# Designing a nanobody against a Methanobrevibacter DUF2124 protein

The target is a DUF2124 domain-containing protein from Methanobrevibacter, or possibly one domain of it: MEDVSEFKGINGQLVSFKNEVEGADKITFIGSPGVCTPFAELLSYAVRNKENHFIPLLDIDDAHQFEFKPYGMVLKDEVSNPRDADVVVLLGGLTMPKYEVAFDDLNALIGDVLKEDGKIVGVCFMDMFAKAGWLDKVDFDSVIDASILGVVKK

The starting nanobody, numbered sequentially rather than by an antibody scheme, is: QVQLVESGGGLVQPGGSLRLSCAASGFSISPYNMGWFRQDPGKEREFVAALNVVRGETAYADSVKGRFTISRDNAKNTLYLQMNNPKPEDTAVYYCARVGLLGPPTSVESAKYWGQGTQVTVSS

The predicted pose of the binder on its target:
Amino acid sequence: MEDVSEFKGINGQLVSFKNEVEGADKITFIGSPGVCTPFAELLSYAVRNKENHFIPLLDIDDAHQFEFKPYGMVLKDEVSNPRDADVVVLLGGLTMPKYEVAFDDLNALIGDVLKEDGKIVGVCFMDMFAKAGWLDKVDFDSVIDASILGVVKK
Amino acid sequence: QVQLVESGGGLVQPGGSLRLSCAASGFSISPYNMGWFRQDPGKEREFVAALNVVRGETAYADSVKGRFTISRDNAKNTLYLQMNNPKPEDTAVYYCARVGLLGPPTSVESAKYWGQGTQVTVSS
Repeated sequence: MEDVSEFKGINGQLVSFKNEVEGADKITFIGSPGVCTPFAELLSYAVRNKENHFIPLLDIDDAHQFEFKPYGMVLKDEVSNPRDADVVVLLGGLTMPKYEVAFDDLNALIGDVLKEDGKIVGVCFMDMFAKAGWLDKVDFDSVIDASILGVVKK
Repeated sequence: QVQLVESGGGLVQPGGSLRLSCAASGFSISPYNMGWFRQDPGKEREFVAALNVVRGETAYADSVKGRFTISRDNAKNTLYLQMNNPKPEDTAVYYCARVGLLGPPTSVESAKYWGQGTQVTVSS
């Protein structure tokens, strides 16, 4: 995959994400609970007018829909149907070695969730998909990759 | 198509040992919370042990801590319960379960899929 544009800051990441999912009505995030959930909340907030679902790891039967509240996006208590999504968003925490995600299992899940002409969008930090070798194994339409460089002042 | 099949149950003497196995098919167990539960005759199903994949931790009911060990072999797609020093009160049908990731892994209500169970009888 080649770099096609740059962005700065969290707002730039959110604008890039909004552009990548602009035509979608239904979005399903797939990621690690706890590690990926805050980022899924942030991303779904940016597109809160759309239907947003979260699948923890590969467990399609434990999917929950995001709901907009005055204090932000939260997962509803009840299990939801994440299928027929216009976009599947893979979050970088999914690549952590401890999960031992099998490529065949992941592709089967994506095939079950994603509409026939749907898009696969990756969102990660620090080049996680490339480092895990996923760029050659998942048919990403795009990957939004960010790095954070900051300082502590005293 | 998710299937869980327990094996290794049977009669064991107090102070002995027994290892239960749970063969999973239709899914890979590696990215899922998995657990063992048991049911005494005339009682409700209760938590025994769980693997929390996100935290990388194990949890045990107080009644079995230090005696039972949950483990898994992802290559064999199999979950285990090592039962050391079993007591007569450990007599039950033992169930393997796939547990949801967003609820407490120690709760029967969080279990999504169950095996058929295997009987363990501890006698003197």

All structures and binding effects described here are computed predictions, not measurements.

## CDR1, CDR3 and the target's 57–62 loop

The first candidate combines Tyr32Phe in CDR1 with Gly100Asn in CDR3. Tyr32 packs against the target's Leu58 and Asp59 and hydrogen-bonds to the Leu58 backbone, while Gly100 only grazes the target's Asp59 and Asp62. The predicted change in binding is an increase, so this candidate becomes the current lead.

Phe32 keeps the packing without the hydrogen bond, Asn100 rests against Asp62, and the binder's Lys112 gains contact with the target's Asp61. Fuller packing along this loop may help, but neither edit can be credited alone.

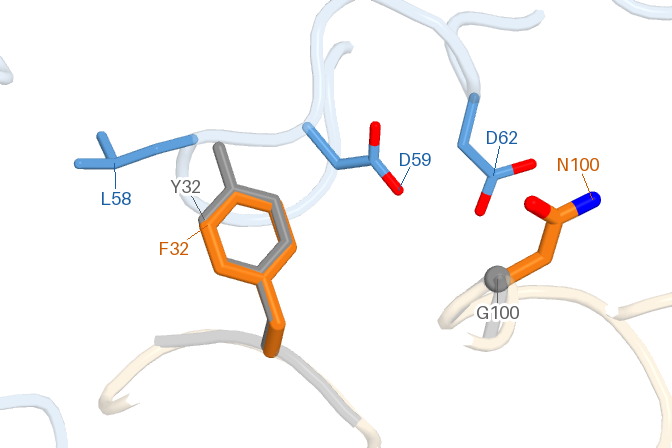
Tyr32Phe and Gly100Asn near the target's Leu58, Asp59 and Asp62, with old side chains gray, new ones orange and target residues blue. These views use one predicted model apiece and draw its polar contacts as dashes; the discussion ignores those that don't recur across predictions.

Next come Phe32Trp and Leu102Gln. Phe32 lies against the target's Leu58 and Asp59. Leu102, in CDR3, touches the target's Pro33, Pro56, Asp62 and His64, and its backbone hydrogen-bonds to Asp62. In our computational screen, the pair is predicted to weaken binding greatly, and it is dropped. No reliable pose emerges. The larger ring could crowd its site, or glutamine could be too polar for the prolines.

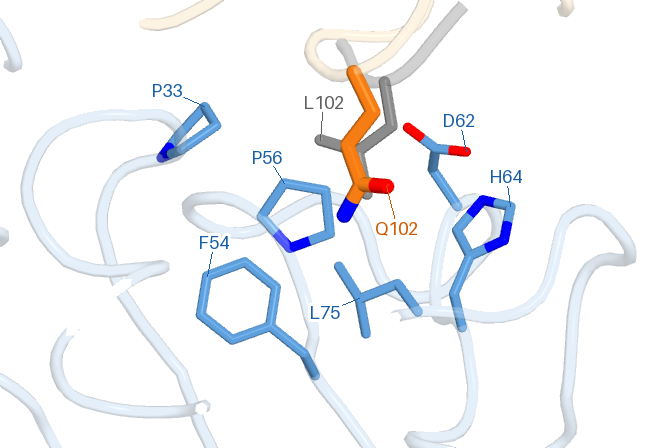
Leu102Gln among the target's Pro33, Pro56, Asp62 and His64.

Leu102His alone replaces the same leucine beside the target's two prolines. It probably leaves the binder holding far less tightly, according to the prediction, and is not kept. His102 hydrogen-bonds to the target's Asp62 and His64 and packs against both, but loses Pro33 and Pro56. Polar bonds, which must compete with water, apparently cannot repay the lost nonpolar contact.

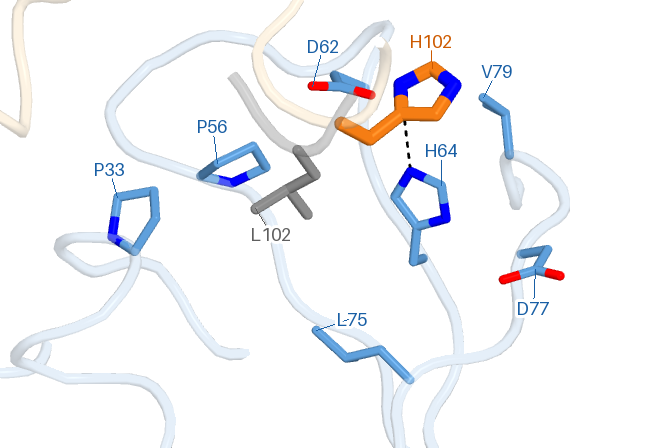
Leu102His with the target's Pro33, Pro56, Asp62 and His64.

Phe32Ile puts a branched side chain in place of the ring that meets the target's Leu58 and Asp59. The computed effect is a large decrease in binding, so Phe32 stays. Ile32 reaches only Asp59. Elsewhere, the binder's Val53 loses the target's Tyr99, and its Leu102 loses the target's Pro33. The ring's reach to Leu58 may help seat the whole binder.

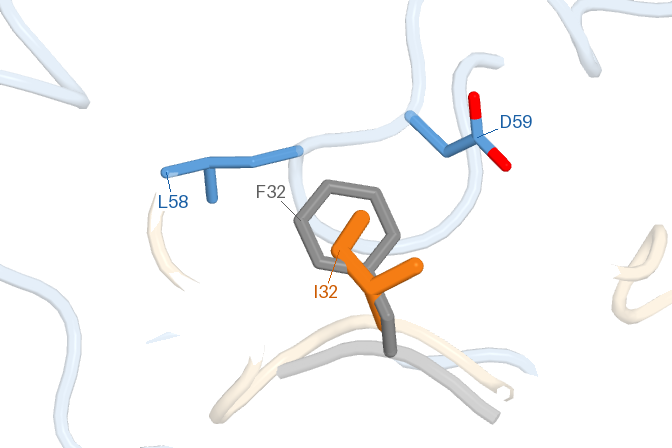
Phe32Ile beside the target's Leu58 and Asp59.

Leu101Phe enlarges a CDR3 residue that packs against the target's Pro56 and Leu57 and bonds through its backbone to Asp62. Our screen predicts essentially unchanged binding, and the current lead keeps leucine. Phe101 retains those contacts and adds the target's Pro33 and Asp59, but the neighboring Leu102 loses both prolines. The two side chains seem to compete for one surface, so gain and loss may cancel.

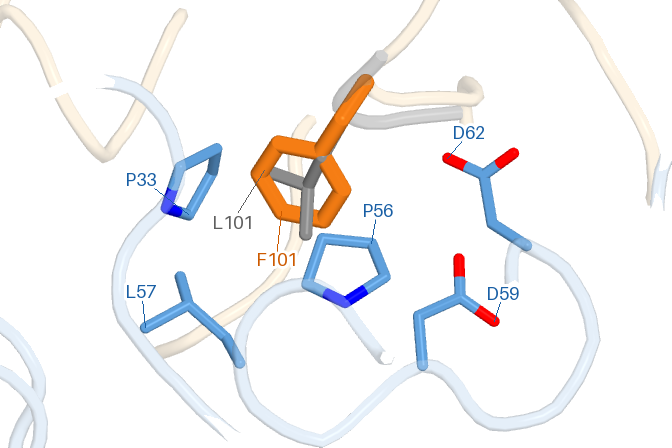
Leu101Phe with the target's Pro33, Pro56, Leu57, Asp59 and Asp62.

Another candidate pairs Phe32Leu with Arg98Ala. Phe32 covers the target's Leu58 and Asp59, and Arg98, in CDR3, forms salt bridges with Asp59 and Asp61. The binder is expected to hold much less tightly, and both edits are discarded. The model finds no convincing placement. Losing the ring, losing a positive charge that complements the acidic loop, or both could be responsible.

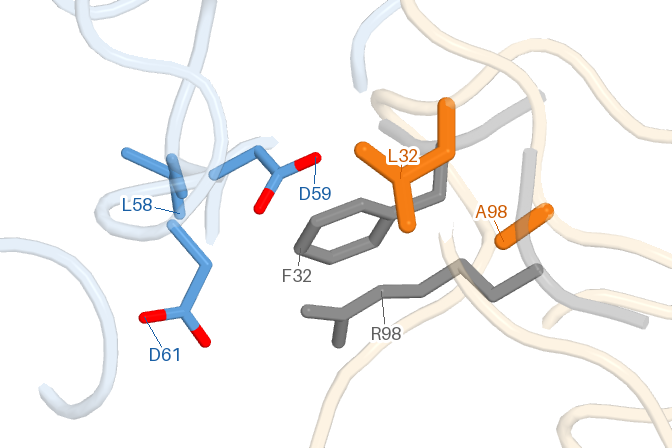
Phe32Leu and Arg98Ala near the target's Leu58, Asp59 and Asp61.

## CDR2, CDR3 and the surface around the target's Pro33

Leu102Pro changes the residue that spans the target's Pro33, Pro56 and His64 and bonds by its backbone to Asp62. Predicted binding falls steeply, so Leu102 remains. With no dependable pose, the reason rests on general chemistry. Proline is nonpolar, but it is shorter than leucine, restricts the loop's shape and has no backbone NH to donate a hydrogen bond.

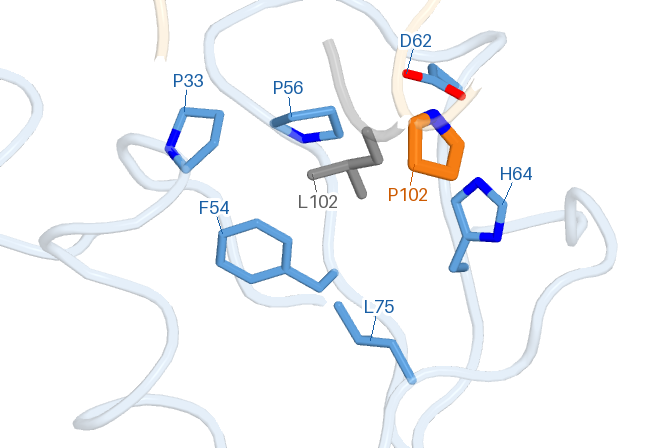
Leu102Pro among the target's Pro33, Pro56, Asp62 and His64.

The following candidate combines Phe32Tyr with Val54Ile. Phe32 contacts the target's Leu58 and Asp59, while Val54, in CDR2, packs against the target's Pro33 and makes a backbone hydrogen bond to its Lys98. The screen predicts much weaker binding, and the current lead stands.

The binder cannot be placed with confidence. Tyrosine fits in the starting design, which casts some suspicion on the bulkier Ile54. However, that design also has Gly100, so the cause remains open.

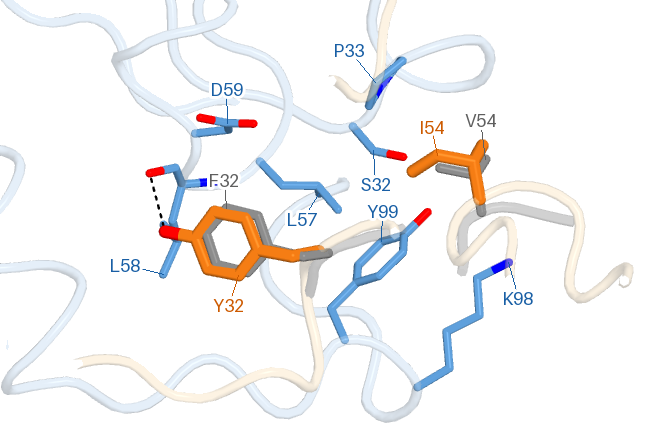
Val54Ile and Phe32Tyr near the target's Pro33, Leu58, Asp59, Lys98 and Tyr99.

## CDR3 and the target's aspartates

Phe32Leu now comes with Arg98Gly, replacing the ring on the target's Leu58 and the arginine that bridges its Asp59 and Asp61. The pair probably loosens the binder's modelled grip a great deal and is set aside. Again no trustworthy pose appears. Glycine removes the charge and may make the loop more flexible, but both Arg98 variants also carry Leu32, so neither isolates the arginine's contribution.

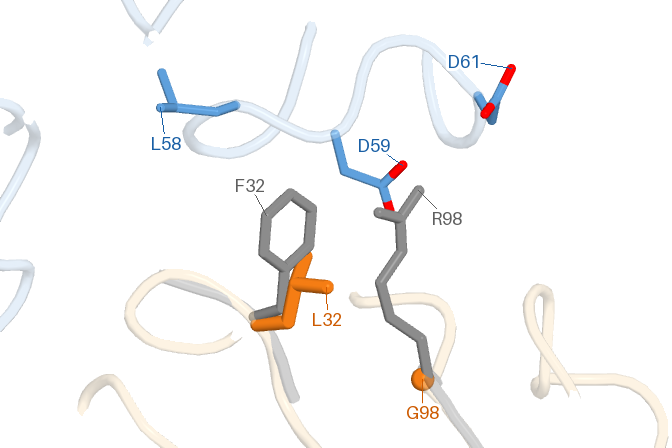
Phe32Leu and Arg98Gly laid onto the earlier design's pose, with the target's Leu58, Asp59 and Asp61.

Asn100Asp turns the amide resting against the target's Asp62 into a carboxylate of nearly the same shape. The predicted change is a large decrease in binding, and the edit is rejected. No pose is well supported, but repulsion is a likely reason, since the new negative charge would sit near the target's Asp59, Asp61 and Asp62.

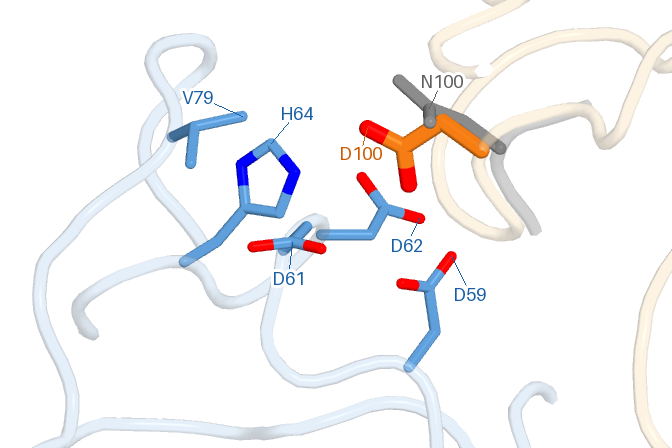
Asn100Asp laid onto the earlier design's pose, with the target's Asp59, Asp61 and Asp62.

Asn100His offers a ring at the same position beside the target's Asp62. In our screen, it is predicted to leave binding about the same, so Asn100 is retained. His100 packs against both Asp61 and Asp62 without evident benefit. The position seems to accept polar side chains of different sizes, provided they are not negatively charged.

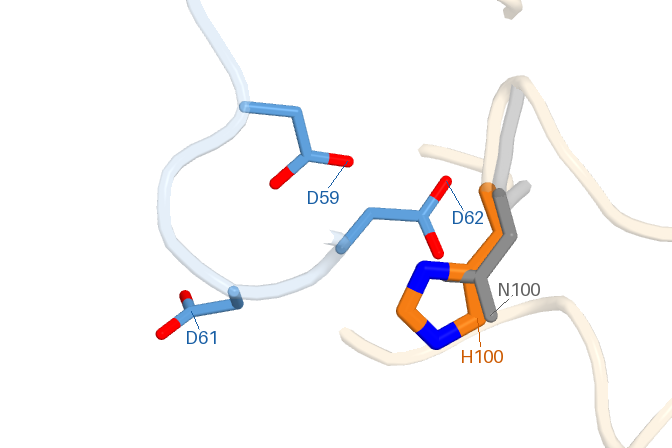
Asn100His beside the target's Asp59, Asp61 and Asp62.

## CDR1 and the target's Asp105

Ser28Arg replaces a CDR1 serine that hydrogen-bonds to Asp105, in a helix of the target. The binder is expected to hold more tightly, and this candidate becomes the current lead. Arg28 forms a salt bridge with Asp105 and packs against both it and the target's Ala102. The long side chain likely helps by pairing opposite charges while covering more surface.

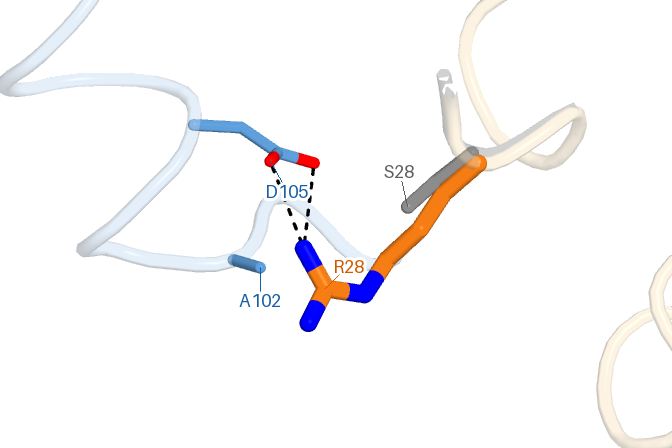
Ser28Arg with the target's Ala102 and Asp105.

The next candidate carries Arg28Ser and Asn100Gly. In the current lead, Arg28 engages the target's Ala102 and Asp105, and Asn100 both packs against and hydrogen-bonds to its Asp62. Computed binding decreases, so Arg28 and Asn100 stay.

Ser28 makes only its hydrogen bond to Asp105, and Gly100 scarcely meets Asp59 and Asp62, although the binder's Lys112 gains a salt bridge with Asp62. Losing Arg28 could explain the decline by itself, so the value of Asn100 remains unsettled.

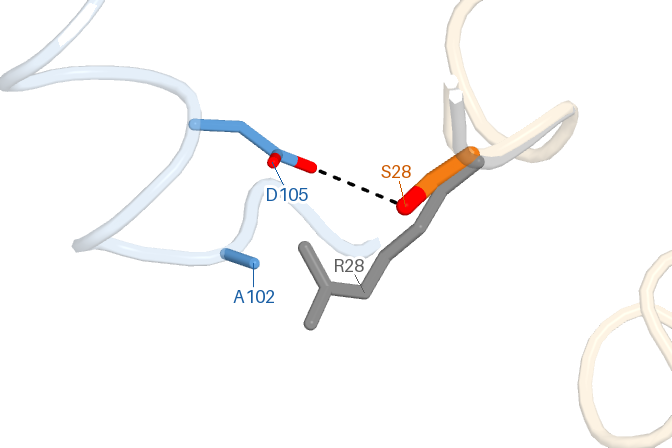
Arg28Ser with the target's Ala102 and Asp105.

## CDR3 beside the target's Pro56 and Leu57

Leu101Asn puts an amide in place of the leucine that packs against the target's Pro56 and Leu57. Our screen predicts far weaker binding, and the edit is not adopted. Asn101 touches the target's Pro33 and Pro56 and keeps the backbone bond to Asp62, but loses Leu57. It gains no hydrogen bond to the target, so its polar group probably sheds water without compensation.

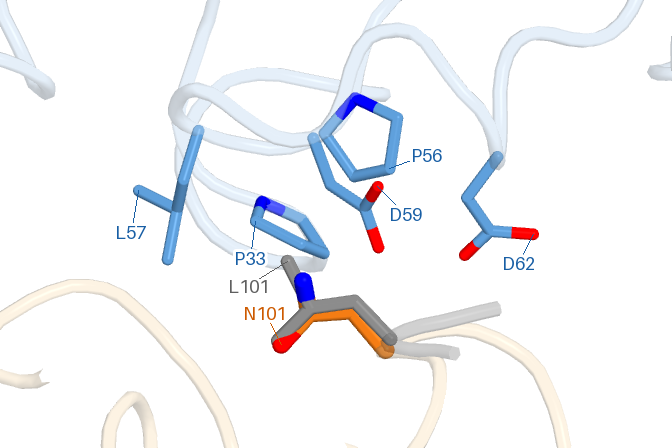
Leu101Asn with the target's Pro33, Pro56, Leu57, Asp59 and Asp62.

Leu101Thr gives that same position, against the target's Pro56 and Leu57, a short side chain with a hydroxyl and a methyl group. By prediction, it probably leaves the binder holding more tightly, and it becomes the current lead.

Thr101 keeps the Pro56 packing and the backbone bond to Asp62, and adds both side-chain and backbone hydrogen bonds to the target's Asp59. It loses Leu57, as does the binder's Pro31, and the binder's Arg98 no longer bridges to Asp59. Unlike asparagine, threonine finds a partner for its polar group, which plausibly outweighs these losses.

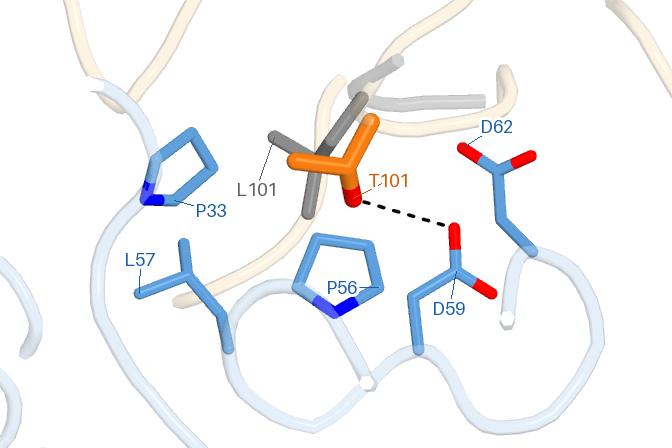
Leu101Thr with the target's Pro33, Pro56, Leu57, Asp59 and Asp62.

## The whole interface

The best design overall carries Ser28Arg, Tyr32Phe, Gly100Asn and Leu101Thr. It is predicted to bind far better than the start, with a confidently modelled interface.

Its sequence is: QVQLVESGGGLVQPGGSLRLSCAASGFRISPFNMGWFRQDPGKEREFVAALNVVRGETAYADSVKGRFTISRDNAKNTLYLQMNNPKPEDTAVYYCARVNTLGPPTSVESAKYWGQGTQVTVSS

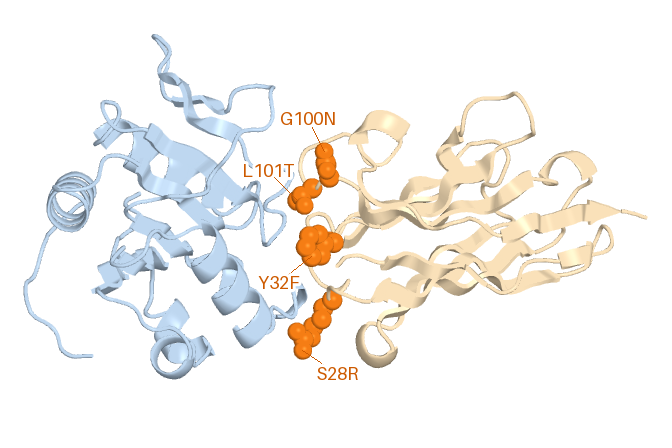
The final complex, with the target pale blue, the binder pale orange and side chains that differ from the start as orange spheres.

The predictions favor a binder that meets this target's aspartates with positive charges or hydrogen-bond donors. Arg28 pairs with the target's Asp105, Thr101 bonds to its Asp59, and Arg98 and Tyr113 engage its Asp61. Binder position 100, beside Asp62, takes asparagine or histidine about equally well.

They also favor nonpolar shapes that fit: Phe32 against the target's Leu58, and Leu102 across its Pro33 and Pro56, with a backbone bond to Asp62. The binder's Ser30, Val53, Val54 and Asn74 hold the target's stretch from Lys98 to Glu100, though none is tested alone.

The modelled results argue against a negative charge at binder position 100, an unpartnered polar group at 101, histidine or proline at 102, and isoleucine at 32. Extra contacts alone promise little, especially when they come at a neighbor's expense.